Researcher: The target is a DUF2249 domain-containing protein from Thalassomonas.

Target sequence: MDEIYLDVSELAPPDPMSKILMALAELQAGQYLRVAHSREPVPLYEKLQPAGWGYSCQVNSPDAANQGAENPNTAIRYFIYIYRLAEQDRLLDYLLATDKARL

Starting minibinder: QEEEEEEEEEFWKELQEAVATLALFFDAMLEEMKEEIEEALEKGEEDEEKAIEIMIRYLKTLFPTALKFLIKIINKAKKAMEEQ

Backbone model:
Amino acid sequence: MDEIYLDVSELAPPDPMSKILMALAELQAGQYLRVAHSREPVPLYEKLQPAGWGYSCQVNSPDAANQGAENPNTAIRYFIYIYRLAEQDRLLDYLLATDKARL
Amino acid sequence: QEEEEEEEEEFWKELQEAVATLALFFDAMLEEMKEEIEEALEKGEEDEEKAIEIMIRYLKTLFPTALKFLIKIINKAKKAMEEQ
Repeated sequence: MDEIYLDVSELAPPDPMSKILMALAELQAGQYLRVAHSREPVPLYEKLQPAGWGYSCQVNSPDAANQGAENPNTAIRYFIYIYRLAEQDRLLDYLLATDKARL
Repeated sequence: QEEEEEEEEEFWKELQEAVATLALFFDAMLEEMKEEIEEALEKGEEDEEKAIEIMIRYLKTLFPTALKFLIKIINKAKKAMEEQ
């Protein structure tokens, strides 16, 4: 599977939501979206699943970023993964295989 | 003939789903606008000017985004029909 990366962490509302919508319109089969964001877009979550999109939010830890990171981007506080629900199992398998290969 | 009707139904179904998605995103954007205005009113002394500024910013993004999104989806669905 292919990751499409979108950084909206320095954008003011409503620009992050607008860019997420446009990215989903362009998302191809076998692609998933990884969004770097300064806030958790909670109002969006209830809208995704009825529209056939899955999501997962990961907190970007400031402590890990401060312990040895060179030039960390502190505006990025969250990573949100957005994917087609029909591709959820394929995405999980892809992420597990990638993590195992690196570990 | 029957294949042509099925492809046309799939196009209209995709368009209906896109409009439903857009409506859901509009609702989320309006919730964000409301929260931002409420926060500004709690903090600001010149509340009306700030609220108007926020509303204009959201409206300036909301409608052009909707148009671009719908045009993109229509073009995608049209392309899918041509490929059969």

Modeller: All structures and outcomes here are computed predictions, untested by experiment.

Researcher: What does T21L/F25L/L30N do to the starting binder?

Modeller: Predicted affinity falls sharply, and no reliable binding pose emerges. Binder F25 originally nestles among target M17, I20, L21, L24, L44 and L48, while binder T21 only grazes the target and L30 has no stable contact. The three effects cannot be separated.

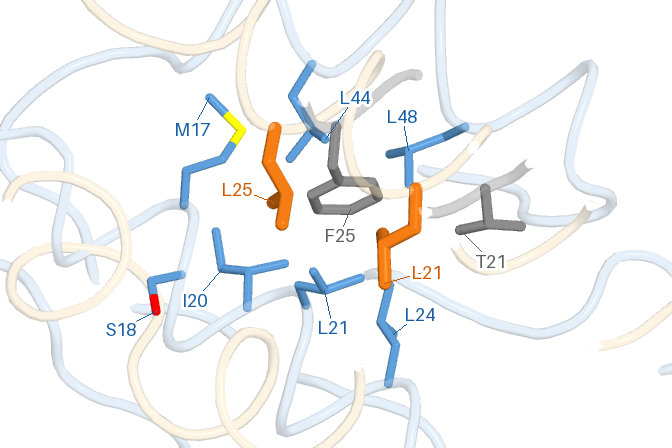
F25L and T21L overlaid on the starting pose near target M17, L21 and L44, with old side chains gray, new ones orange and target residues blue. Throughout, dashed lines are the polar contacts of just the one model drawn; the description keeps to bonds found in a majority of the models.

Researcher: And E32D/Y58H/K76I, also from the start?

Modeller: The modelled interaction gets much weaker, with no dependable pose. Binder Y58 normally rests on target P13 and P14, and binder K76 hydrogen-bonds to the target's A25 backbone. Histidine offers the prolines a smaller ring and isoleucine's side chain cannot make that bond; either may matter, as may shortening binder E32.

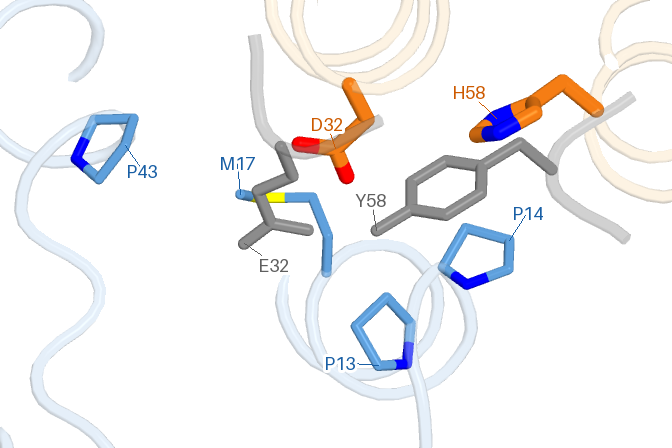
E32D and Y58H beside target P13, P14, M17 and P43.

Researcher: What about L24M/T61S/F69M?

Modeller: Predicted binding is essentially unchanged, so the start remains the baseline. Binder M24 reaches further hydrophobic partners, target L21, L44, L48 and W53, but binder F25 loses target M17, I20 and L44. Position 61's hydrogen bond moves from target D15 to S18, and position 69 trades target L21 for M22. Gains and losses may cancel.

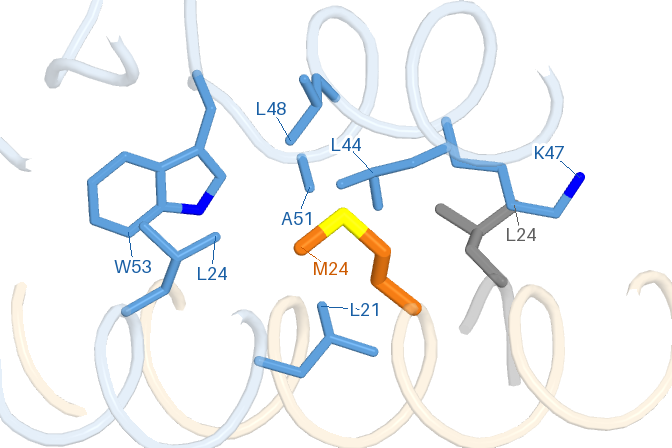
L24M among target L21, L44, K47, L48 and W53.

Researcher: How does M29Y/E32F/Y58G fare?

Modeller: Predicted affinity is far lower, and the binder's placement is uncertain. Binder M29 ordinarily lies against target M17 and S18. Two new aromatic rings could crowd that area, while glycine removes the ring covering target P13 and P14 and may loosen the binder's second helix.

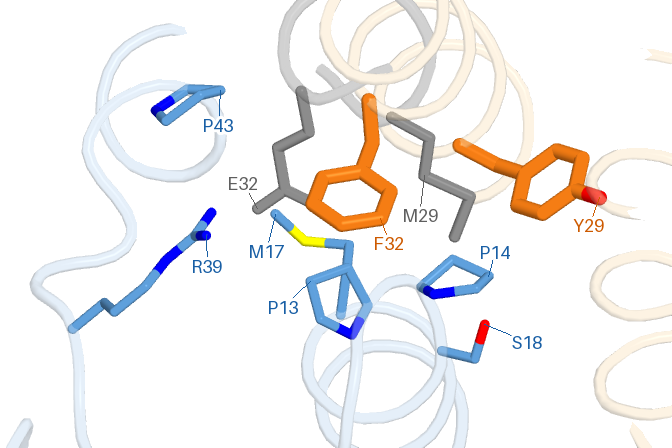
E32F and M29Y near target P14, M17, S18 and P43.

Researcher: And V19I alone?

Modeller: Predicted affinity holds about level, and the change is not kept. Neither side chain makes a lasting target contact from this spot on the first helix, which probably explains the indifference.

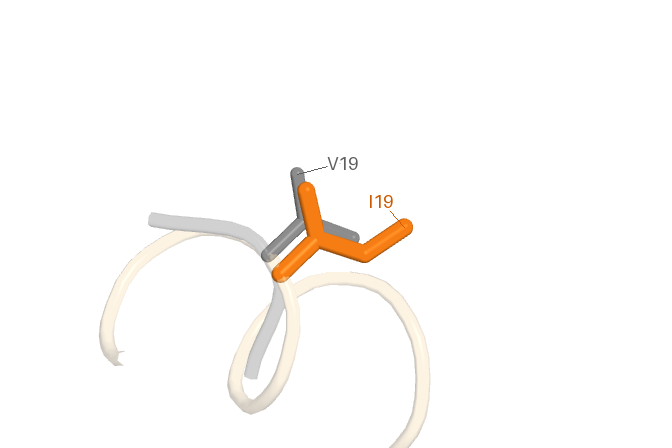
V19I, with no target residue near enough to draw.

Researcher: What happens with A28G/R57Y/T61F?

Modeller: Predicted binding is greatly reduced, without a trustworthy pose. In the baseline, binder R57 hydrogen-bonds to the target's P13 backbone and binder T61 to target D15. Bulky rings may fit poorly there, and glycine removes the methyl group that meets target M17, P43 and K47.

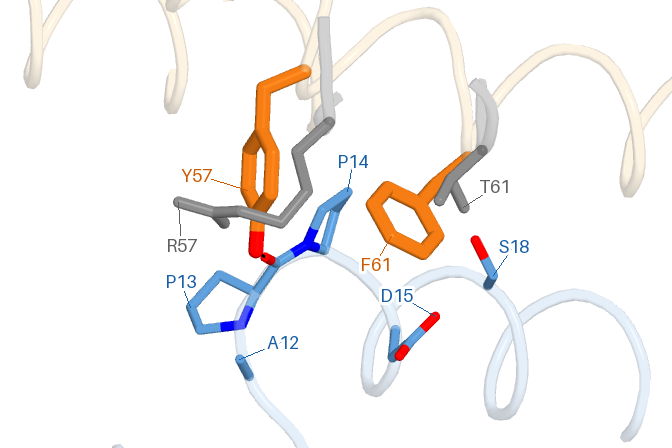
T61F and R57Y beside target P13, P14, D15 and S18.

Researcher: What does F25L/E36Q/F69L give?

Modeller: Predicted affinity rises, and this mutant becomes the baseline. Binder L25 keeps only target L21, binder Q36 settles against target P13, and binder L69 shifts from target L21 and A25 to M22. Elsewhere, binder E17 gains a salt bridge to target R84 and binder T21 meets target A25, though the hydrogen bond to target D15 goes. The smaller leucines may let the helices reseat, but no change can be credited individually.

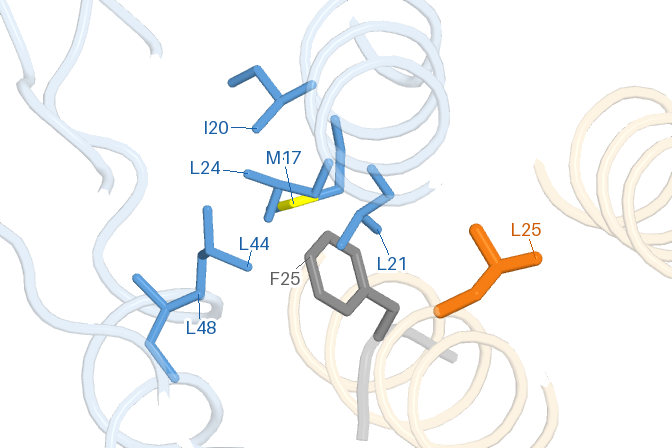
F25L among target M17, I20, L21, L24, L44 and L48.

Researcher: And T21L alone on that baseline?

Modeller: The modelled interaction gets stronger, so T21L is carried forward. Threonine rested against target A25; leucine also reaches target L24 and W53, plausibly covering this hydrophobic patch better than a small polar side chain. Both T21L and F25L were in the first mutant, so its loss may reflect L30N or the different background.

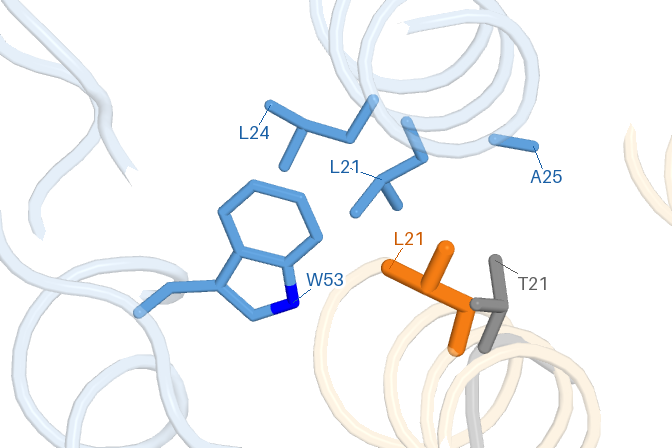
T21L facing target L21, L24, A25 and W53.

Researcher: How about L21F/M29F/T65R?

Modeller: Predicted affinity decreases. Both phenylalanines pick up target L21, and binder R65 hydrogen-bonds to target S18. However, position 29 loses target P14, binder E17 loses target W53 and R84, and binder A28 loses target L44. The extra bulk may shift the binder off useful contacts.

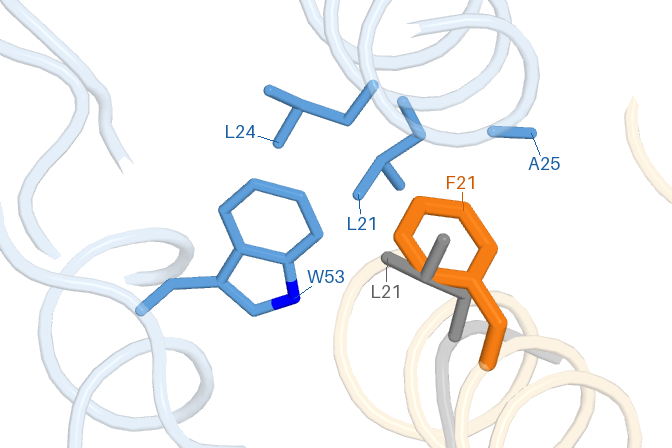
L21F against target L21, L24, A25 and W53.

Researcher: What about L21K/L24Y/E31P?

Modeller: Predicted affinity falls steeply, leaving no credible pose. Lysine brings a charge to the hydrophobic patch at target W53. Proline removes binder E31's salt bridge to target K47 and may distort the helix, while tyrosine may be too large beside target L21 and L44.

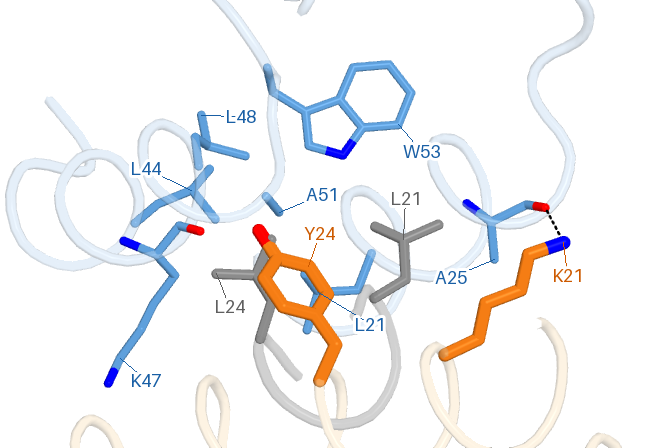
L24Y and L21K near target L21, A25, K47 and W53.

Researcher: And L21E/L24V/Y58F?

Modeller: Predicted binding is severely reduced, and the pose is unresolved. Glutamate would probably be costly to bury against target L24 and W53. Valine has less reach toward target L21, L44 and K47, and phenylalanine drops the hydroxyl from the ring beside target P14.

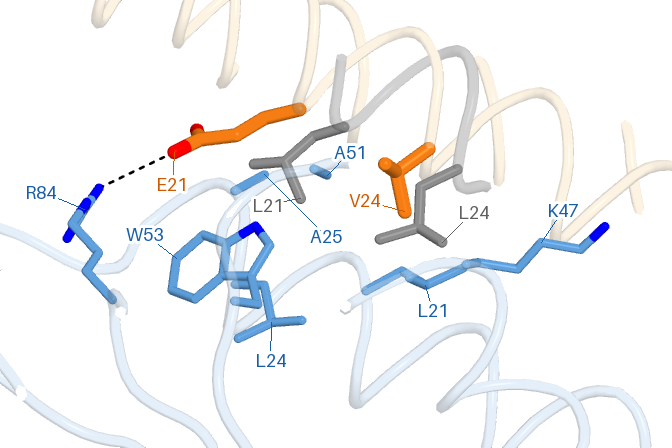
L24V and L21E near target L21, L24, K47 and W53.

Researcher: What comes of L24F/E32M/T61L?

Modeller: The modelled interaction becomes far weaker, with no settled arrangement. In the baseline, binder E32 lies against target M17 and P43, and binder T61 against target P14. Hydrophobic replacements look reasonable for such partners, so the contacts offer no clear explanation, although a ring at binder position 24 might not fit.

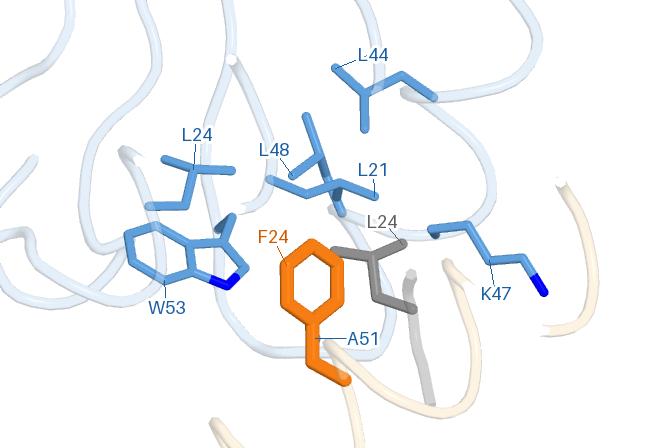
L24F among target L21, L44, K47, L48 and W53.

Researcher: How does L24Y/E31K/L69K do?

Modeller: Predicted affinity is much lower, and the binder cannot be placed reliably. E31K turns an attraction to target K47 into likely repulsion, and L69K puts a charge where leucine met target M22. Tyrosine at binder position 24 may add crowding.

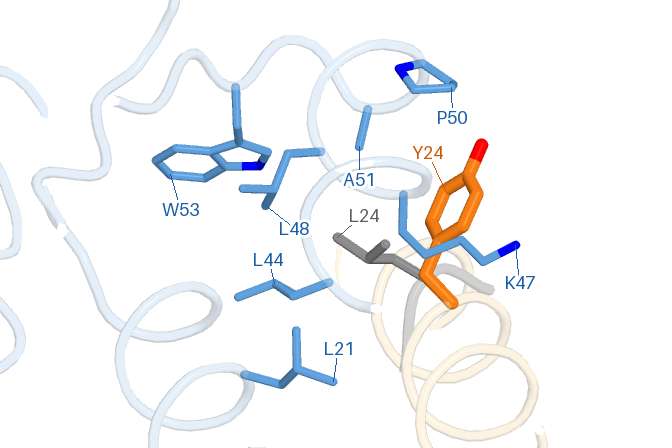
L24Y beside target L21, L44, K47 and A51.

Researcher: And D27E/L69F/K72R?

Modeller: Predicted binding is improved, making this the new baseline. Binder F69 spans target L21, M22 and A25, where leucine reached only M22. Binder R72 gives up target M22, keeps E26, and both touches A25 and hydrogen-bonds to its backbone. Binder E27 stays against target K47 without aspartate's salt bridge. The second helix's broader grip may explain the gain, though no change is isolated.

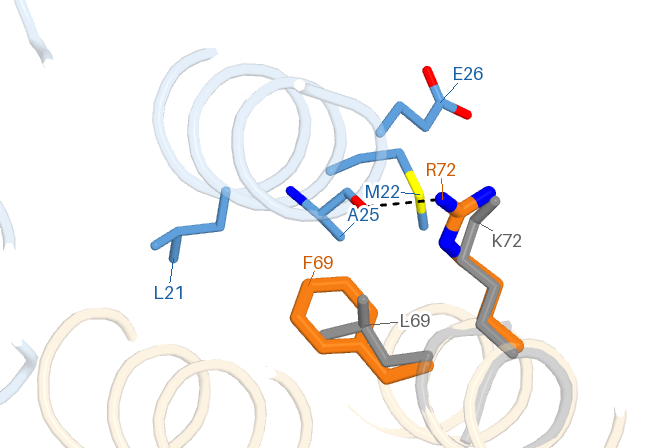
K72R and L69F facing target L21, M22, A25 and E26.

Researcher: What does E17D/E32K/E39L do?

Modeller: Predicted affinity decreases drastically, with no convincing pose. Aspartate shortens the side chain that pairs with target R84, and lysine reverses the charge beside target M17 and P43; either could contribute. Binder E39 only brushes target R39 in the baseline.

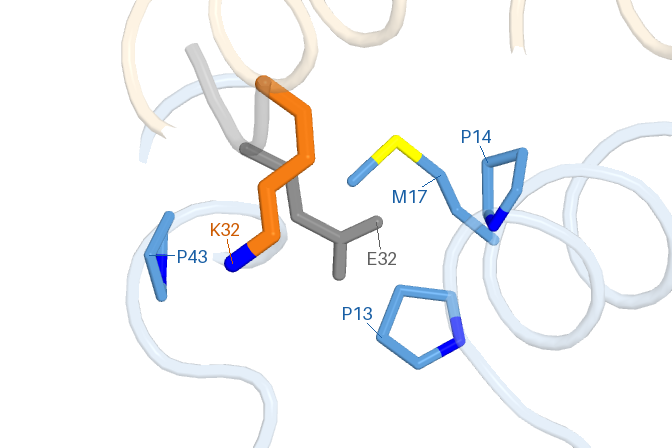
E32K near target P13, P14, M17 and P43.

Researcher: And E17D/F69I/R72K?

Modeller: Predicted affinity is lower. Binder D17 loses the salt bridge to target R84, binder I69 keeps only target A25, and binder K72 keeps only target E26. Binder L21 also slips off target W53. Since a pose survives here, E17D alone probably does not account for the previous collapse.

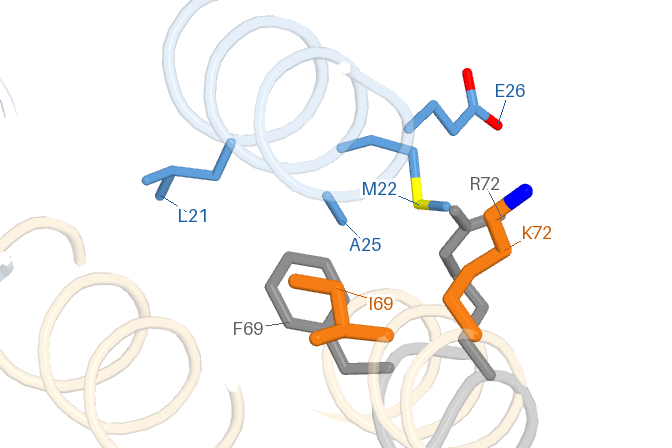
F69I and R72K beside target L21, M22, A25 and E26.

Researcher: What about L24P/Y58R/R72N?

Modeller: The modelled interaction gets dramatically weaker, and no pose is well supported. Proline probably disrupts the first helix where it meets target L21, L44 and K47. The ring against target P14 is also gone, and asparagine may be too short to reach the target's A25 backbone.

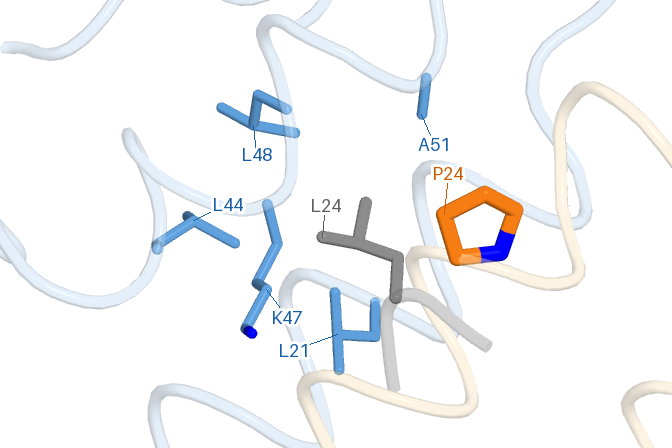
L24P near target L21, L44, K47, L48 and A51.

Researcher: And R72F by itself?

Modeller: Predicted binding is reduced. Phenylalanine still lies against target A25 and E26 but cannot donate the hydrogen bond to the backbone. That bond, and perhaps a positive charge near target E26, seems to matter more than a salt bridge gained between binder E39 and target R39.

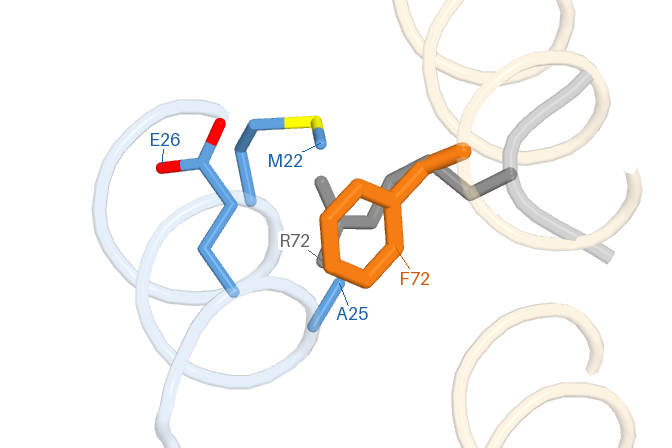
R72F beside target M22, A25 and E26.

Researcher: How does E17L/L21S/E32Y fare?

Modeller: Predicted affinity falls a long way, with no reliable placement. Leucine cannot form a salt bridge with target R84, serine probably leaves the patch at target W53 uncovered, and tyrosine may crowd target M17 and P43.

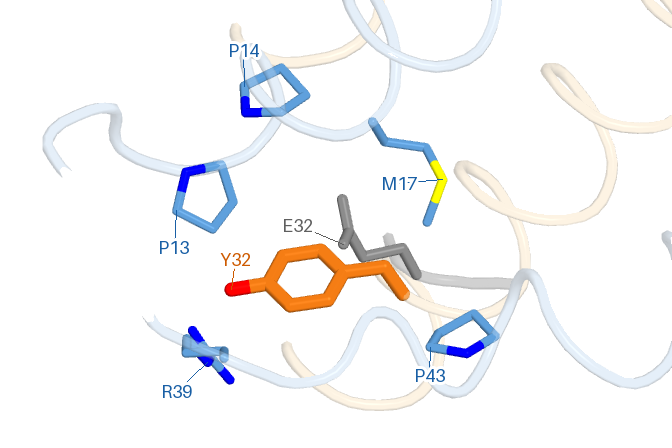
E32Y overlaid on the baseline pose near target P14, M17, R39 and P43.

Researcher: Which design comes out best overall?

Modeller: The one carrying T21L/F25L/D27E/E36Q/K72R, with position 69 back at phenylalanine. Its predicted affinity is far higher than the start's, and its interface is modelled with confidence.

Final sequence: QEEEEEEEEEFWKELQEAVALLALLFEAMLEEMKEQIEEALEKGEEDEEKAIEIMIRYLKTLFPTALKFLIRIINKAKKAMEEQ

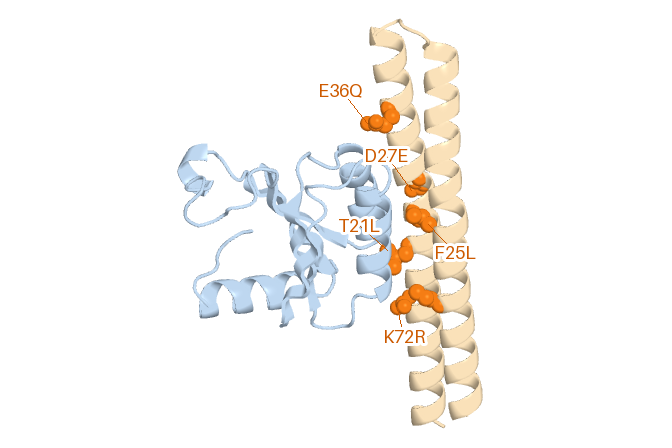
The final complex, with the target pale blue, the binder pale orange and side chains that differ from the start as orange spheres.

Researcher: So what does this target want from a binder?

Modeller: The predictions favor a hydrophobic center of moderately sized side chains. Binder leucines 21, 24 and 25 cover target L21, L24, A25, L44 and W53, while binder A28 and M29 meet target M17. From the second helix, binder F69 spans target L21, M22 and A25, and binder Y58 rests on target P14.

Around that center, they favor long polar side chains: binder E17 for target R84, binder E31 for target K47, and binder R72 for the target's A25 backbone. Binder L21 and R72 have the clearest support, each from a single change.

They disfavor charges at binder position 21, aromatic rings at 24, proline or glycine in the contacting helices, and replacing binder E32 or Y58. Those warnings all come from combined changes, so each is tentative.